The target was the lasso peptide biosynthesis B2 protein from Acidicapsa: MRDLLLFLEAYARLIGHDLFLSKNGLAALHGAIKRYPLRSRRRQSISIEHMSYLVDLACAFYPKRAMCLQRSAVLVKMLRRHGVPALLVIGAQKLPFRAHAWVEVEGKIINDRLALRETFLVMEVC

The starting binder was a nanobody, numbered here sequentially along its chain: QVQLQESGGGLVQPGGSLRLSCAASGTTIRGHYMGWYRQAPGKERELVASISSYGGPLYAESVEGRFTISRDNVKNTLYLQMNSLKPEDTAMYYCRDYDSRSWGQGTQVTVSS

Structure prediction before any mutation:
């Protein structure tokens, strides 16, 4: 029951991310994530790893390829709604040029899709 | 032997302001992930604000727009500026340094008319 509800929330947020980005653009997206509220109260003891898994599962059923920014932004919002102080981190490497986004909680990288601080220069934190 | 010492708490009227300080010794806090927590009687300790290794702040919804976290690397001190205080903000406030795994002893903030 709880897992199904969280999966459905993740899926809905994937849709909302695409709609927001198509209407407002990337800069507005970063601002919206910066302002997304951290809930002060925790009601559930869902692990960060389990939440990340459910977001990944939602991405697997999504009809288009969910890129690292979309997956990470959805995870940040869900974690904050559940009282976890998650940050969206956006980095770049120069040669070859690549951009990557990942999630950090309390100084730790929590989604491990190759988001490495040694490889990427942090450009923005939301 | 890292030590975090909070100060600046006290009794204040609703609508008032306080500035909390957390002086660190035994470590340099530059680039540390740090935060302020609070605990009201009978409630669980909750995060009020954090400041990342990159300097970006994150605030609990209940204090957004009223509180500001900041760090002074020269004084090796973490701050929490608390404006527009409400009775609901009454709590013991604790400084946390995640990198050194240290807590302060706490400073009491009481908002009452």
């Amino acid at each position: 029951m709880r897992d199904l509800l969280l999966f459905l929330e993740a899926y809905a947020r994937l849709i909302g991310h695409d709609l927001f980005l198509s209407k407002n653009g990337l800069a507005a997206l970063h601002g919206a994530i910066k302002r997304y509220p951290l809930r002060s109260r925790r009601r559930q003891s869902i692990s960060i790893e389990h939440m990340s898994y459910l977001v990944d599962l939602a991405c697997a059923f999504y009809p288009k390829r969910a890129m690292c920014l979309q997956r990470s932004a959805v995870l940040v919002k869900m974690l904050r709604r559940h009282g976890v102080p998650a940050l969206l981190v956006i980095g770049a490497q120069k040669l070859p040029f690549r951009a990557h986004a990942w999630v950090e909680v309390e100084g730790k990288i929590i989604n491990d899709r190759l988001a490495l601080r040694e490889t990427f220069l942090v450009m923005e934190v939301c | 032997q890292v030590q975090l010492q909070e100060s600046g708490g006290g009794l204040v009227q609703p609508g008032g302001s306080l500035r909390l300080s957390c002086a660190a010794s035994g470590t340099t806090i530059r680039g540390h992930y740090m935060g302020w927590y609070r605990q009201a009687p009978g409630k669980e300790r909750e995060l009020v604000a954090s400041i990342s290794s990159y300097g970006g702040p994150l605030y609990a919804e209940s204090v957004e727009g009223r509180f500001t976290i900041s760090r002074d690397n020269v004084k090796n001190t973490l701050y929490l500026q608390m404006n527009s205080l409400k009775p609901e903000d009454t709590a013991m406030y604790y400084c946390r340094d995640y990198d050194s795994r240290s807590w302060g002893q706490g400073t009491q903030v009481t908002v009452s008319s």

All structures and effects on binding were computed rather than measured, and reflect how a predictive model judged each interface.

## Candidate 1: Y98H

The first change, Y98H, replaced a tyrosine in the binder's CDR3 that rested against target E106. The predicted verdict was an improved binder, and this candidate became the running best. H98 kept the contact with E106. A smaller polar ring may have sat more comfortably beside the glutamate, although the contacts alone did not explain the gain.

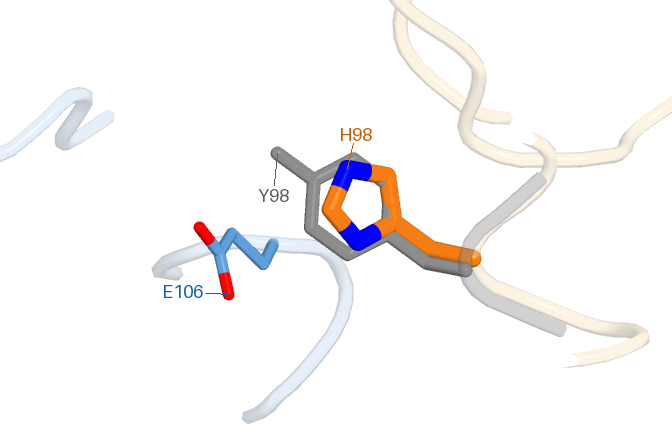
Y98H beside target E106, with the old side chain in gray, the new one in orange and the target in blue. Here and below, any dashes link polar atoms that lie close in one sampled model; the description keeps to bonds found in a majority of the models.

## Candidate 2: Y54E

In CDR2, Y54E replaced a tyrosine that lay against target V89, E104, V122 and V125 and formed hydrogen bonds with E104 and R117. The variant was predicted to bind about as well as the running best and was not adopted. E54 formed a salt bridge with R117 and still touched V122 and V125, so the charge pair plausibly offset the loss of the ring and its hydrogen bonds.

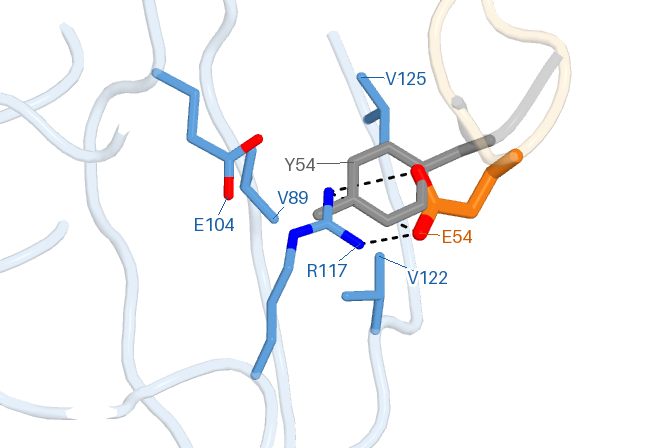
Y54E among target V89, E104, R117, V122 and V125.

## Candidate 3: Y54T

Y54T put a short, branched alcohol in place of the same tyrosine, which spanned the target's valines, E104 and R117. After this change, the predicted affinity was far lower. The model could not place the binder with confidence. Threonine retained a hydroxyl, but was probably too short to bring it to the tyrosine's polar partners.

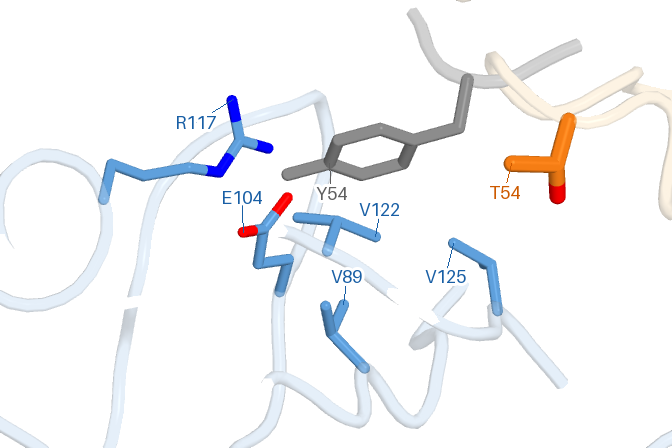
Y54T with target V89, E104, R117, V122 and V125.

## Candidate 4: Y33W

Y33W enlarged a CDR1 ring that leaned on the target's loop residues E106 and G107. The computed result was a probable impairment, and a large one. No reliable binding arrangement emerged, so there were no new contacts to interpret. The indole may have been too bulky for the space beside this loop.

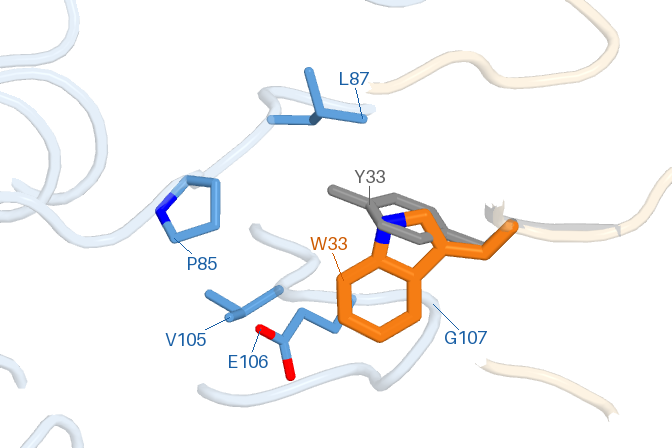
Y33W laid onto the earlier design's pose, near target P85, L87, V105, E106 and G107.

## Candidate 5: Y59F

Y59F removed the hydroxyl from a CDR2 tyrosine that only grazed target L38. The model's verdict was an equivalent binder, and Y59 was retained. F59 made the same marginal contact, which suggested that the hydroxyl contributed little at this edge of the interface.

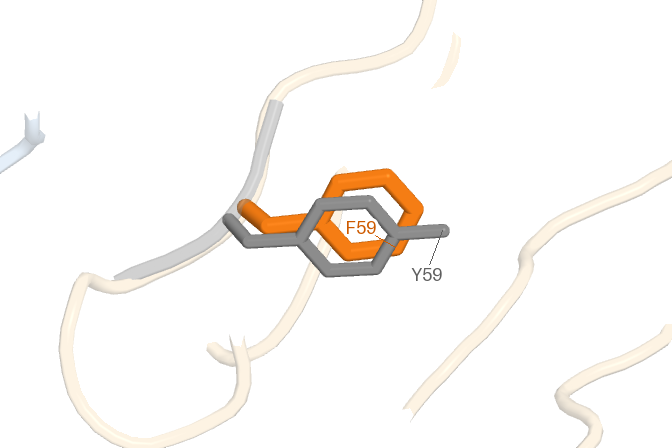
Y59F, with no target residue close enough to be drawn.

## Candidate 6: Y54F

Y54F preserved the ring that covered target V89, V122 and V125, but deleted the hydroxyl that bonded to E104 and R117. This variant was expected to bind far worse. Its position on the target was left uncertain. Since the two side chains differed only by that hydroxyl, the result suggested that hydrophobic contact was insufficient here and that the neighboring charged residues needed a polar partner.

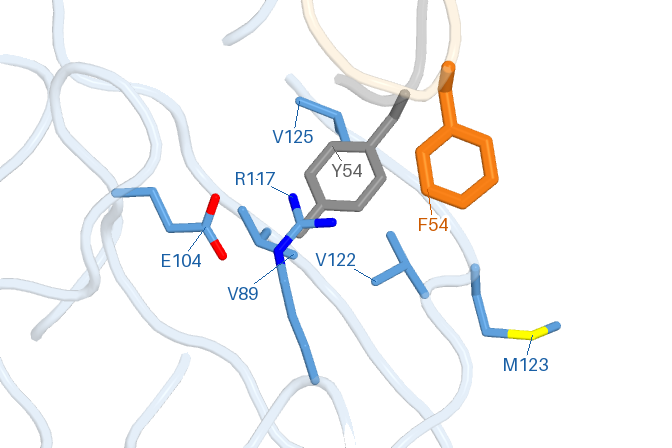
Y54F among target V89, E104, R117, V122, M123 and V125.

## Candidate 7: G56V and R96K

This candidate combined G56V in CDR2 with R96K in CDR3, at positions where neither original residue touched the target consistently. After the two changes, the predicted affinity was higher, and both joined H98 in the running best. V56 now reached target V125, whereas K96 still had no lasting contact. The added hydrophobic contact offered a plausible explanation, but neither change was tested alone, so the credit could not be assigned.

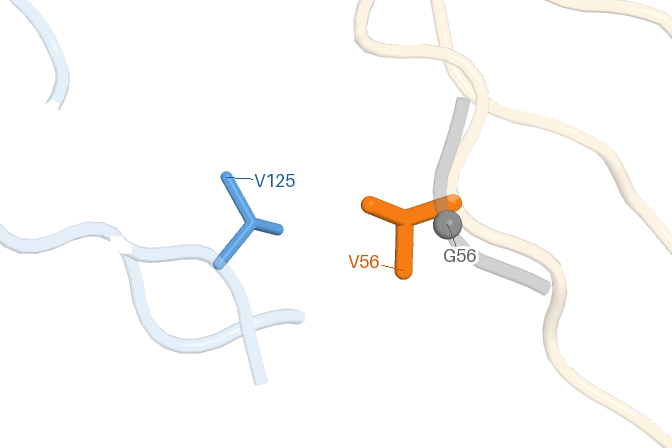
G56V beside target V125.

## Candidate 8: S52T

S52T added a methyl group to a CDR2 serine that just brushed target L87. The prediction pointed to a large impairment. T52 made fuller contact with L87, but binder L58 lost its own contact with that leucine, and binder Y54 parted from target V89. The branched side chain probably acted as a wedge, gaining local contact at the expense of its neighbors.

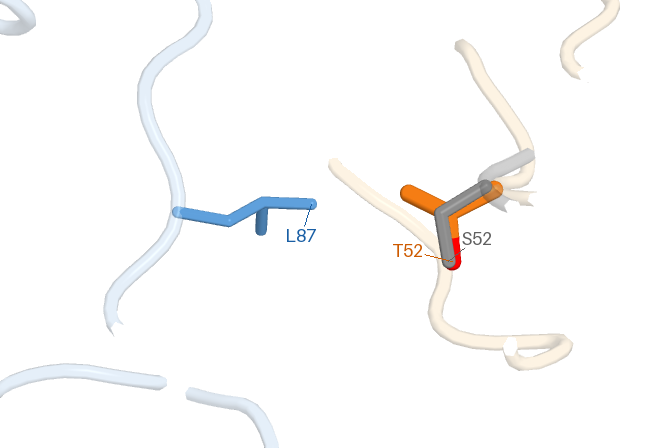
S52T next to target L87.

## Candidate 9: Y33R

Y33R introduced a positive charge in place of the CDR1 tyrosine, which in the running best rested on target E106. The computed verdict was a severely impaired binder. R33 touched E106 and formed a hydrogen bond with its backbone, but made no salt bridge. Binder L47, Y54 and L58 gained contacts with target L38, L87 and R80, respectively, while L58 lost target L38 and binder H98 lost E106. The long side chain may have shifted the binder into a poorer fit.

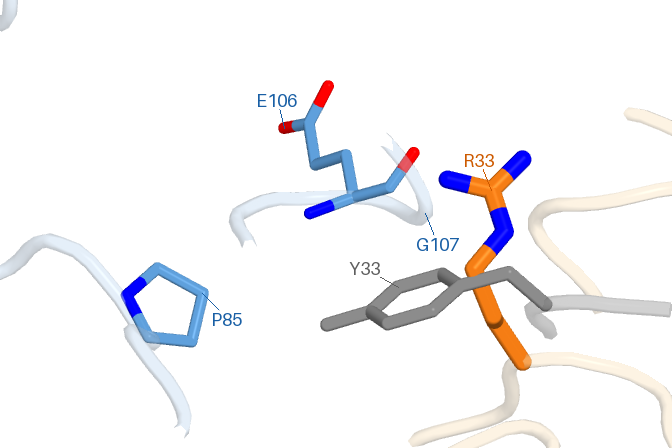
Y33R near target P85, E106 and G107.

## Candidate 10: V56K

V56K exchanged the CDR2 valine lying against target V125 for a long, positively charged residue. The variant was predicted to bind worse than the running best. K56 still touched V125, but its charge came close to target K34, and repulsion between the two lysines was the likely cost.

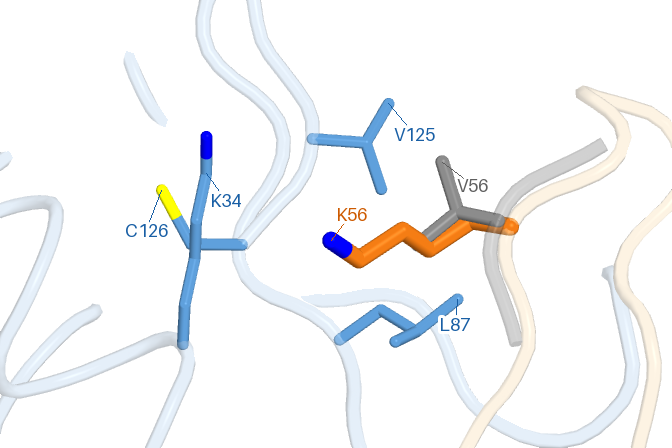
V56K with target K34, L87, V125 and C126.

## Candidate 11: Y33E and V56D

Y33E and V56D placed acids at the binder positions that contacted target E106 and V125, respectively. With both in place, the modelled affinity was far lower. The prediction gave no trustworthy structure for the complex. E33 may have repelled E106, and D56 may have suited the hydrophobic V125 poorly, but their effects could not be separated.

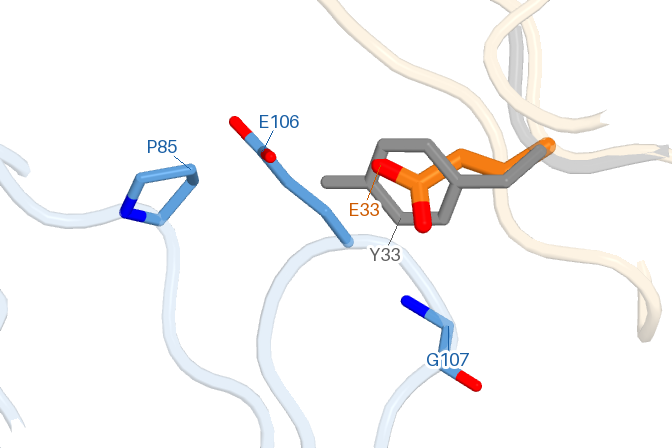
Y33E laid onto the earlier design's pose, near target P85, E106 and G107.

## Candidate 12: Y33Q

Y33Q replaced the ring resting on target E106 with a flexible, neutral amide. A large impairment was the probable effect, according to the model. Q33 still touched E106, but binder H98 no longer did. Target L38 gained a contact with binder L47 and a backbone hydrogen bond with binder Y59. The resemblance to Y33R suggested that a flexible side chain here let the binder settle less favorably, even without a charge.

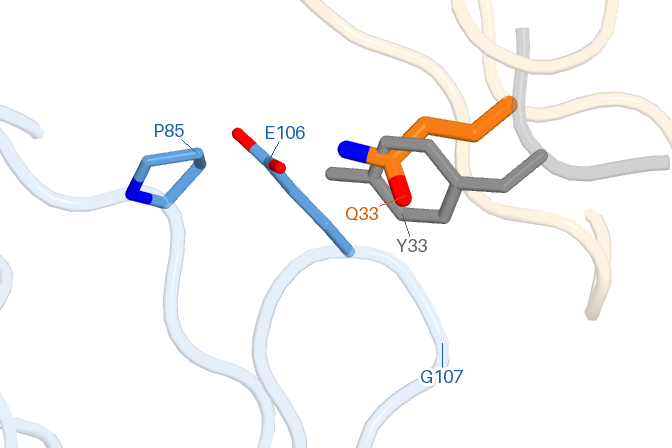
Y33Q beside target P85, E106 and G107.

## Candidate 13: Y54R

Y54R put a positive charge where the tyrosine covered the target's valine patch and bonded to E104 and R117. The predicted verdict was an impaired binder. R54 kept only the contact with V122 and formed no salt bridge with E104. Arginine probably matched the site poorly because it covered less of the patch and could not accept a hydrogen bond from R117.

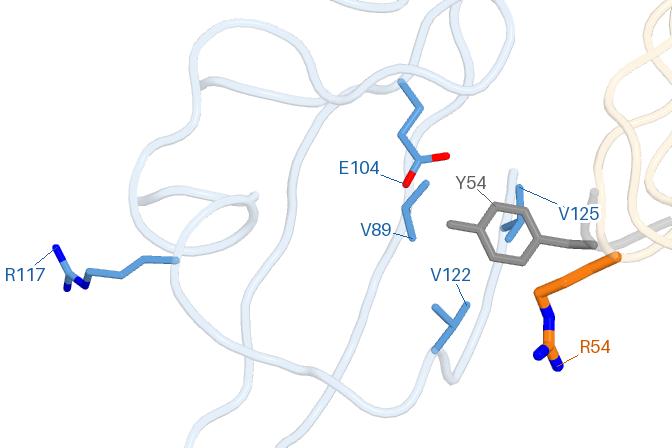
Y54R among target V89, E104, R117, V122 and V125.

## Candidate 14: L58I

L58I moved the branch point of a CDR2 leucine nestled among target L38, P85 and L87. The variant was computed to bind far worse. I58 retained P85 and L87 but exchanged L38 for R80. Binder L47 picked up target L38, and binder Y54 and V56 picked up L87, while Y54 lost V89 and H98 lost E106. Such widespread rearrangement suggested that leucine's particular shape helped to seat the whole binder.

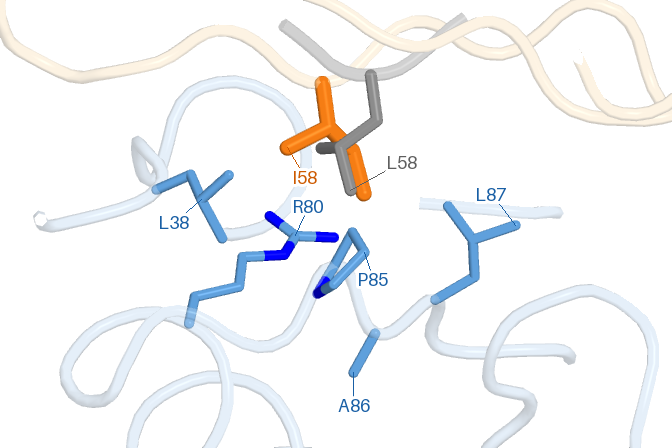
L58I among target L38, R80, P85, A86 and L87.

## Candidate 15: S53E and Y54W

S53E and Y54W altered adjacent CDR2 residues: a serine in slight contact with target R117, and the tyrosine that engaged E104, R117 and the valine patch. The prediction indicated no real difference, and neither change was kept. W54 lay against V89, R117, V122 and V125, while E53 formed a salt bridge with R117 but approached the like charge of E104. Binder L47 also gained target L38, and binder L58 gained R80. These additions may have balanced the repulsion and the lost hydrogen bonds.

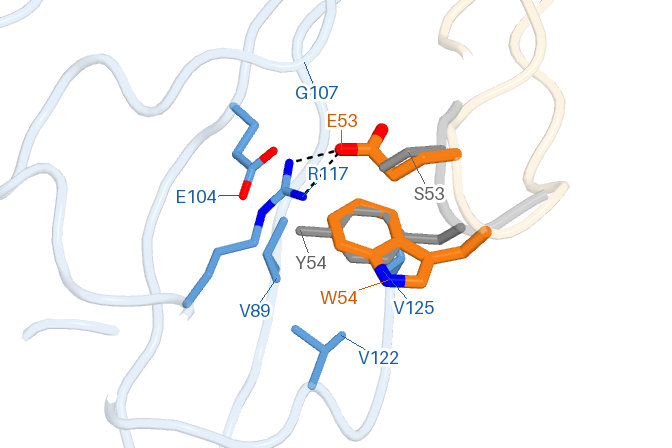
S53E and Y54W with target V89, E104, G107, R117, V122 and V125.

## Candidate 16: Y54E

Y54E was now made in a binder carrying V56 and K96, where the tyrosine still covered the target's valines and bonded to E104 and R117. After the change, the predicted affinity was higher, and this candidate became the running best. E54 again paired with R117 and touched V122 and V125, and binder L58 regained contact with target R80. The same change had earlier been neutral, so its value appeared to depend on context. Possibly V56 now supplied enough hydrophobic contact to make the ring dispensable, although a role for K96 could not be excluded.

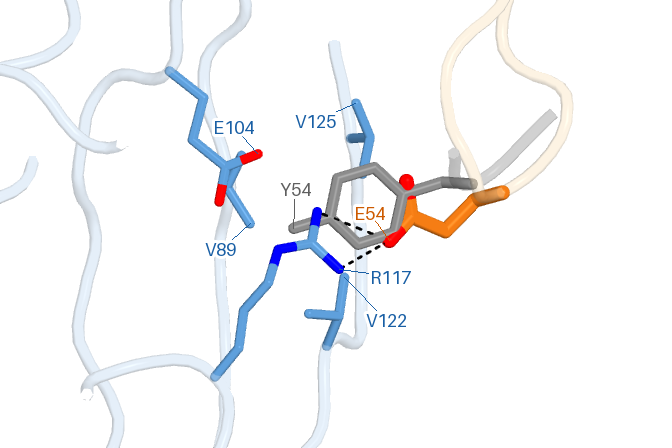
Y54E beside target V89, E104, R117, V122 and V125.

## Candidate 17: Y33P

Y33P substituted a small, rigid residue for the tyrosine, which now touched both target E106 and G107. The computed verdict was an equivalent binder, so Y33 stayed. P33 contacted only G107, but E106 acquired a hydrogen bond from binder Y37 and a salt bridge from binder K96. The compact proline may have given these residues access to the glutamate, compensating for the missing aromatic ring.

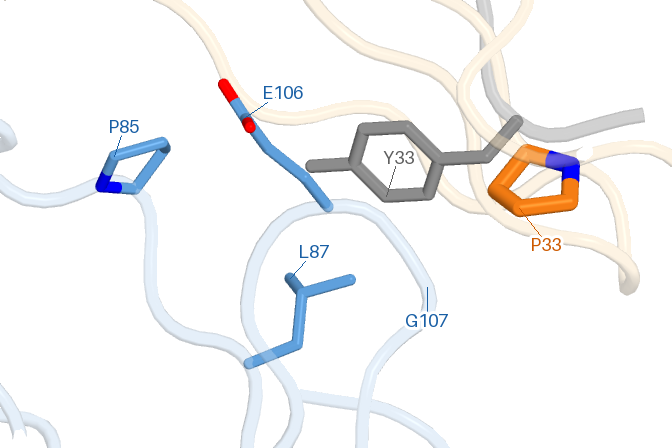
Y33P near target P85, L87, E106 and G107.

## Candidate 18: L58P

L58P placed a proline where the CDR2 leucine contacted target L38, R80, P85 and L87. This variant was predicted to bind far worse. The model found no convincing placement for it. Proline probably could not fill the space that leucine occupied, and may also have distorted the local backbone.

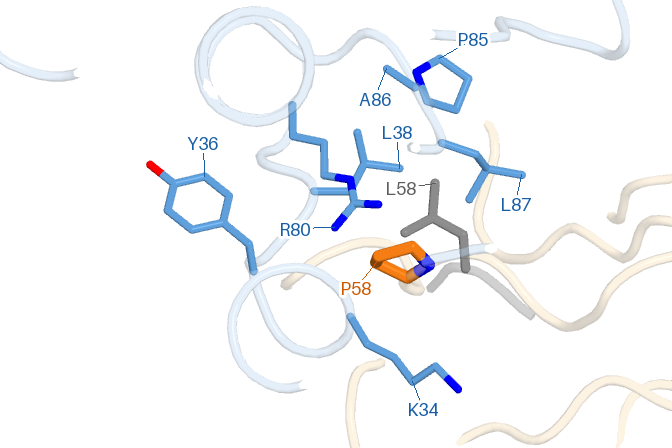
L58P laid onto the earlier design's pose, with target residues including L38, R80, P85 and L87.

## The final design and the target's preferences

The overall best was candidate 16, which carried Y54E, G56V, R96K and Y98H. It had a confidently modelled interface and was predicted to bind far better than the starting nanobody.

Its sequence was: QVQLQESGGGLVQPGGSLRLSCAASGTTIRGHYMGWYRQAPGKERELVASISSEGVPLYAESVEGRFTISRDNVKNTLYLQMNSLKPEDTAMYYCKDHDSRSWGQGTQVTVSS

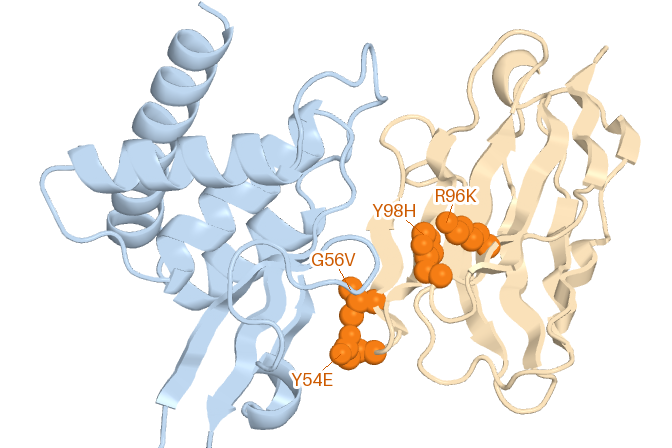
The final complex, with the target in pale blue, the binder in pale orange and the side chains that differ from the start as orange spheres.

The predictions favored an interface centered on the binder's CDR2. Position 58 called for leucine, fitted among target L38, R80, P85 and L87. Position 54 did best with a side chain that could give target R117 a polar partner while touching V122 and V125: tyrosine served, and glutamate was preferred once V56 and K96 were present. At position 56, the uncharged valine suited target V125, and position 52 was better left as a small serine.

Around this center, the predictions favored tyrosine at binder position 33 and histidine at 98 against the target's E106 loop, with proline the only tolerated replacement tried at 33. In the framework, L47 rested on target P85, while E61 touched P37, bonded to the backbone of L38 and formed a salt bridge with R39, although neither position was varied.

The changes to avoid, on these predictions, were positive charge at binder positions 54 and 56, threonine or phenylalanine at 54, bulkier or flexible side chains at 33, and altered shape at 52 or 58. Several disfavored candidates gained contacts while disturbing established ones, which suggested that preserving the overall fit mattered more on this target than adding contacts.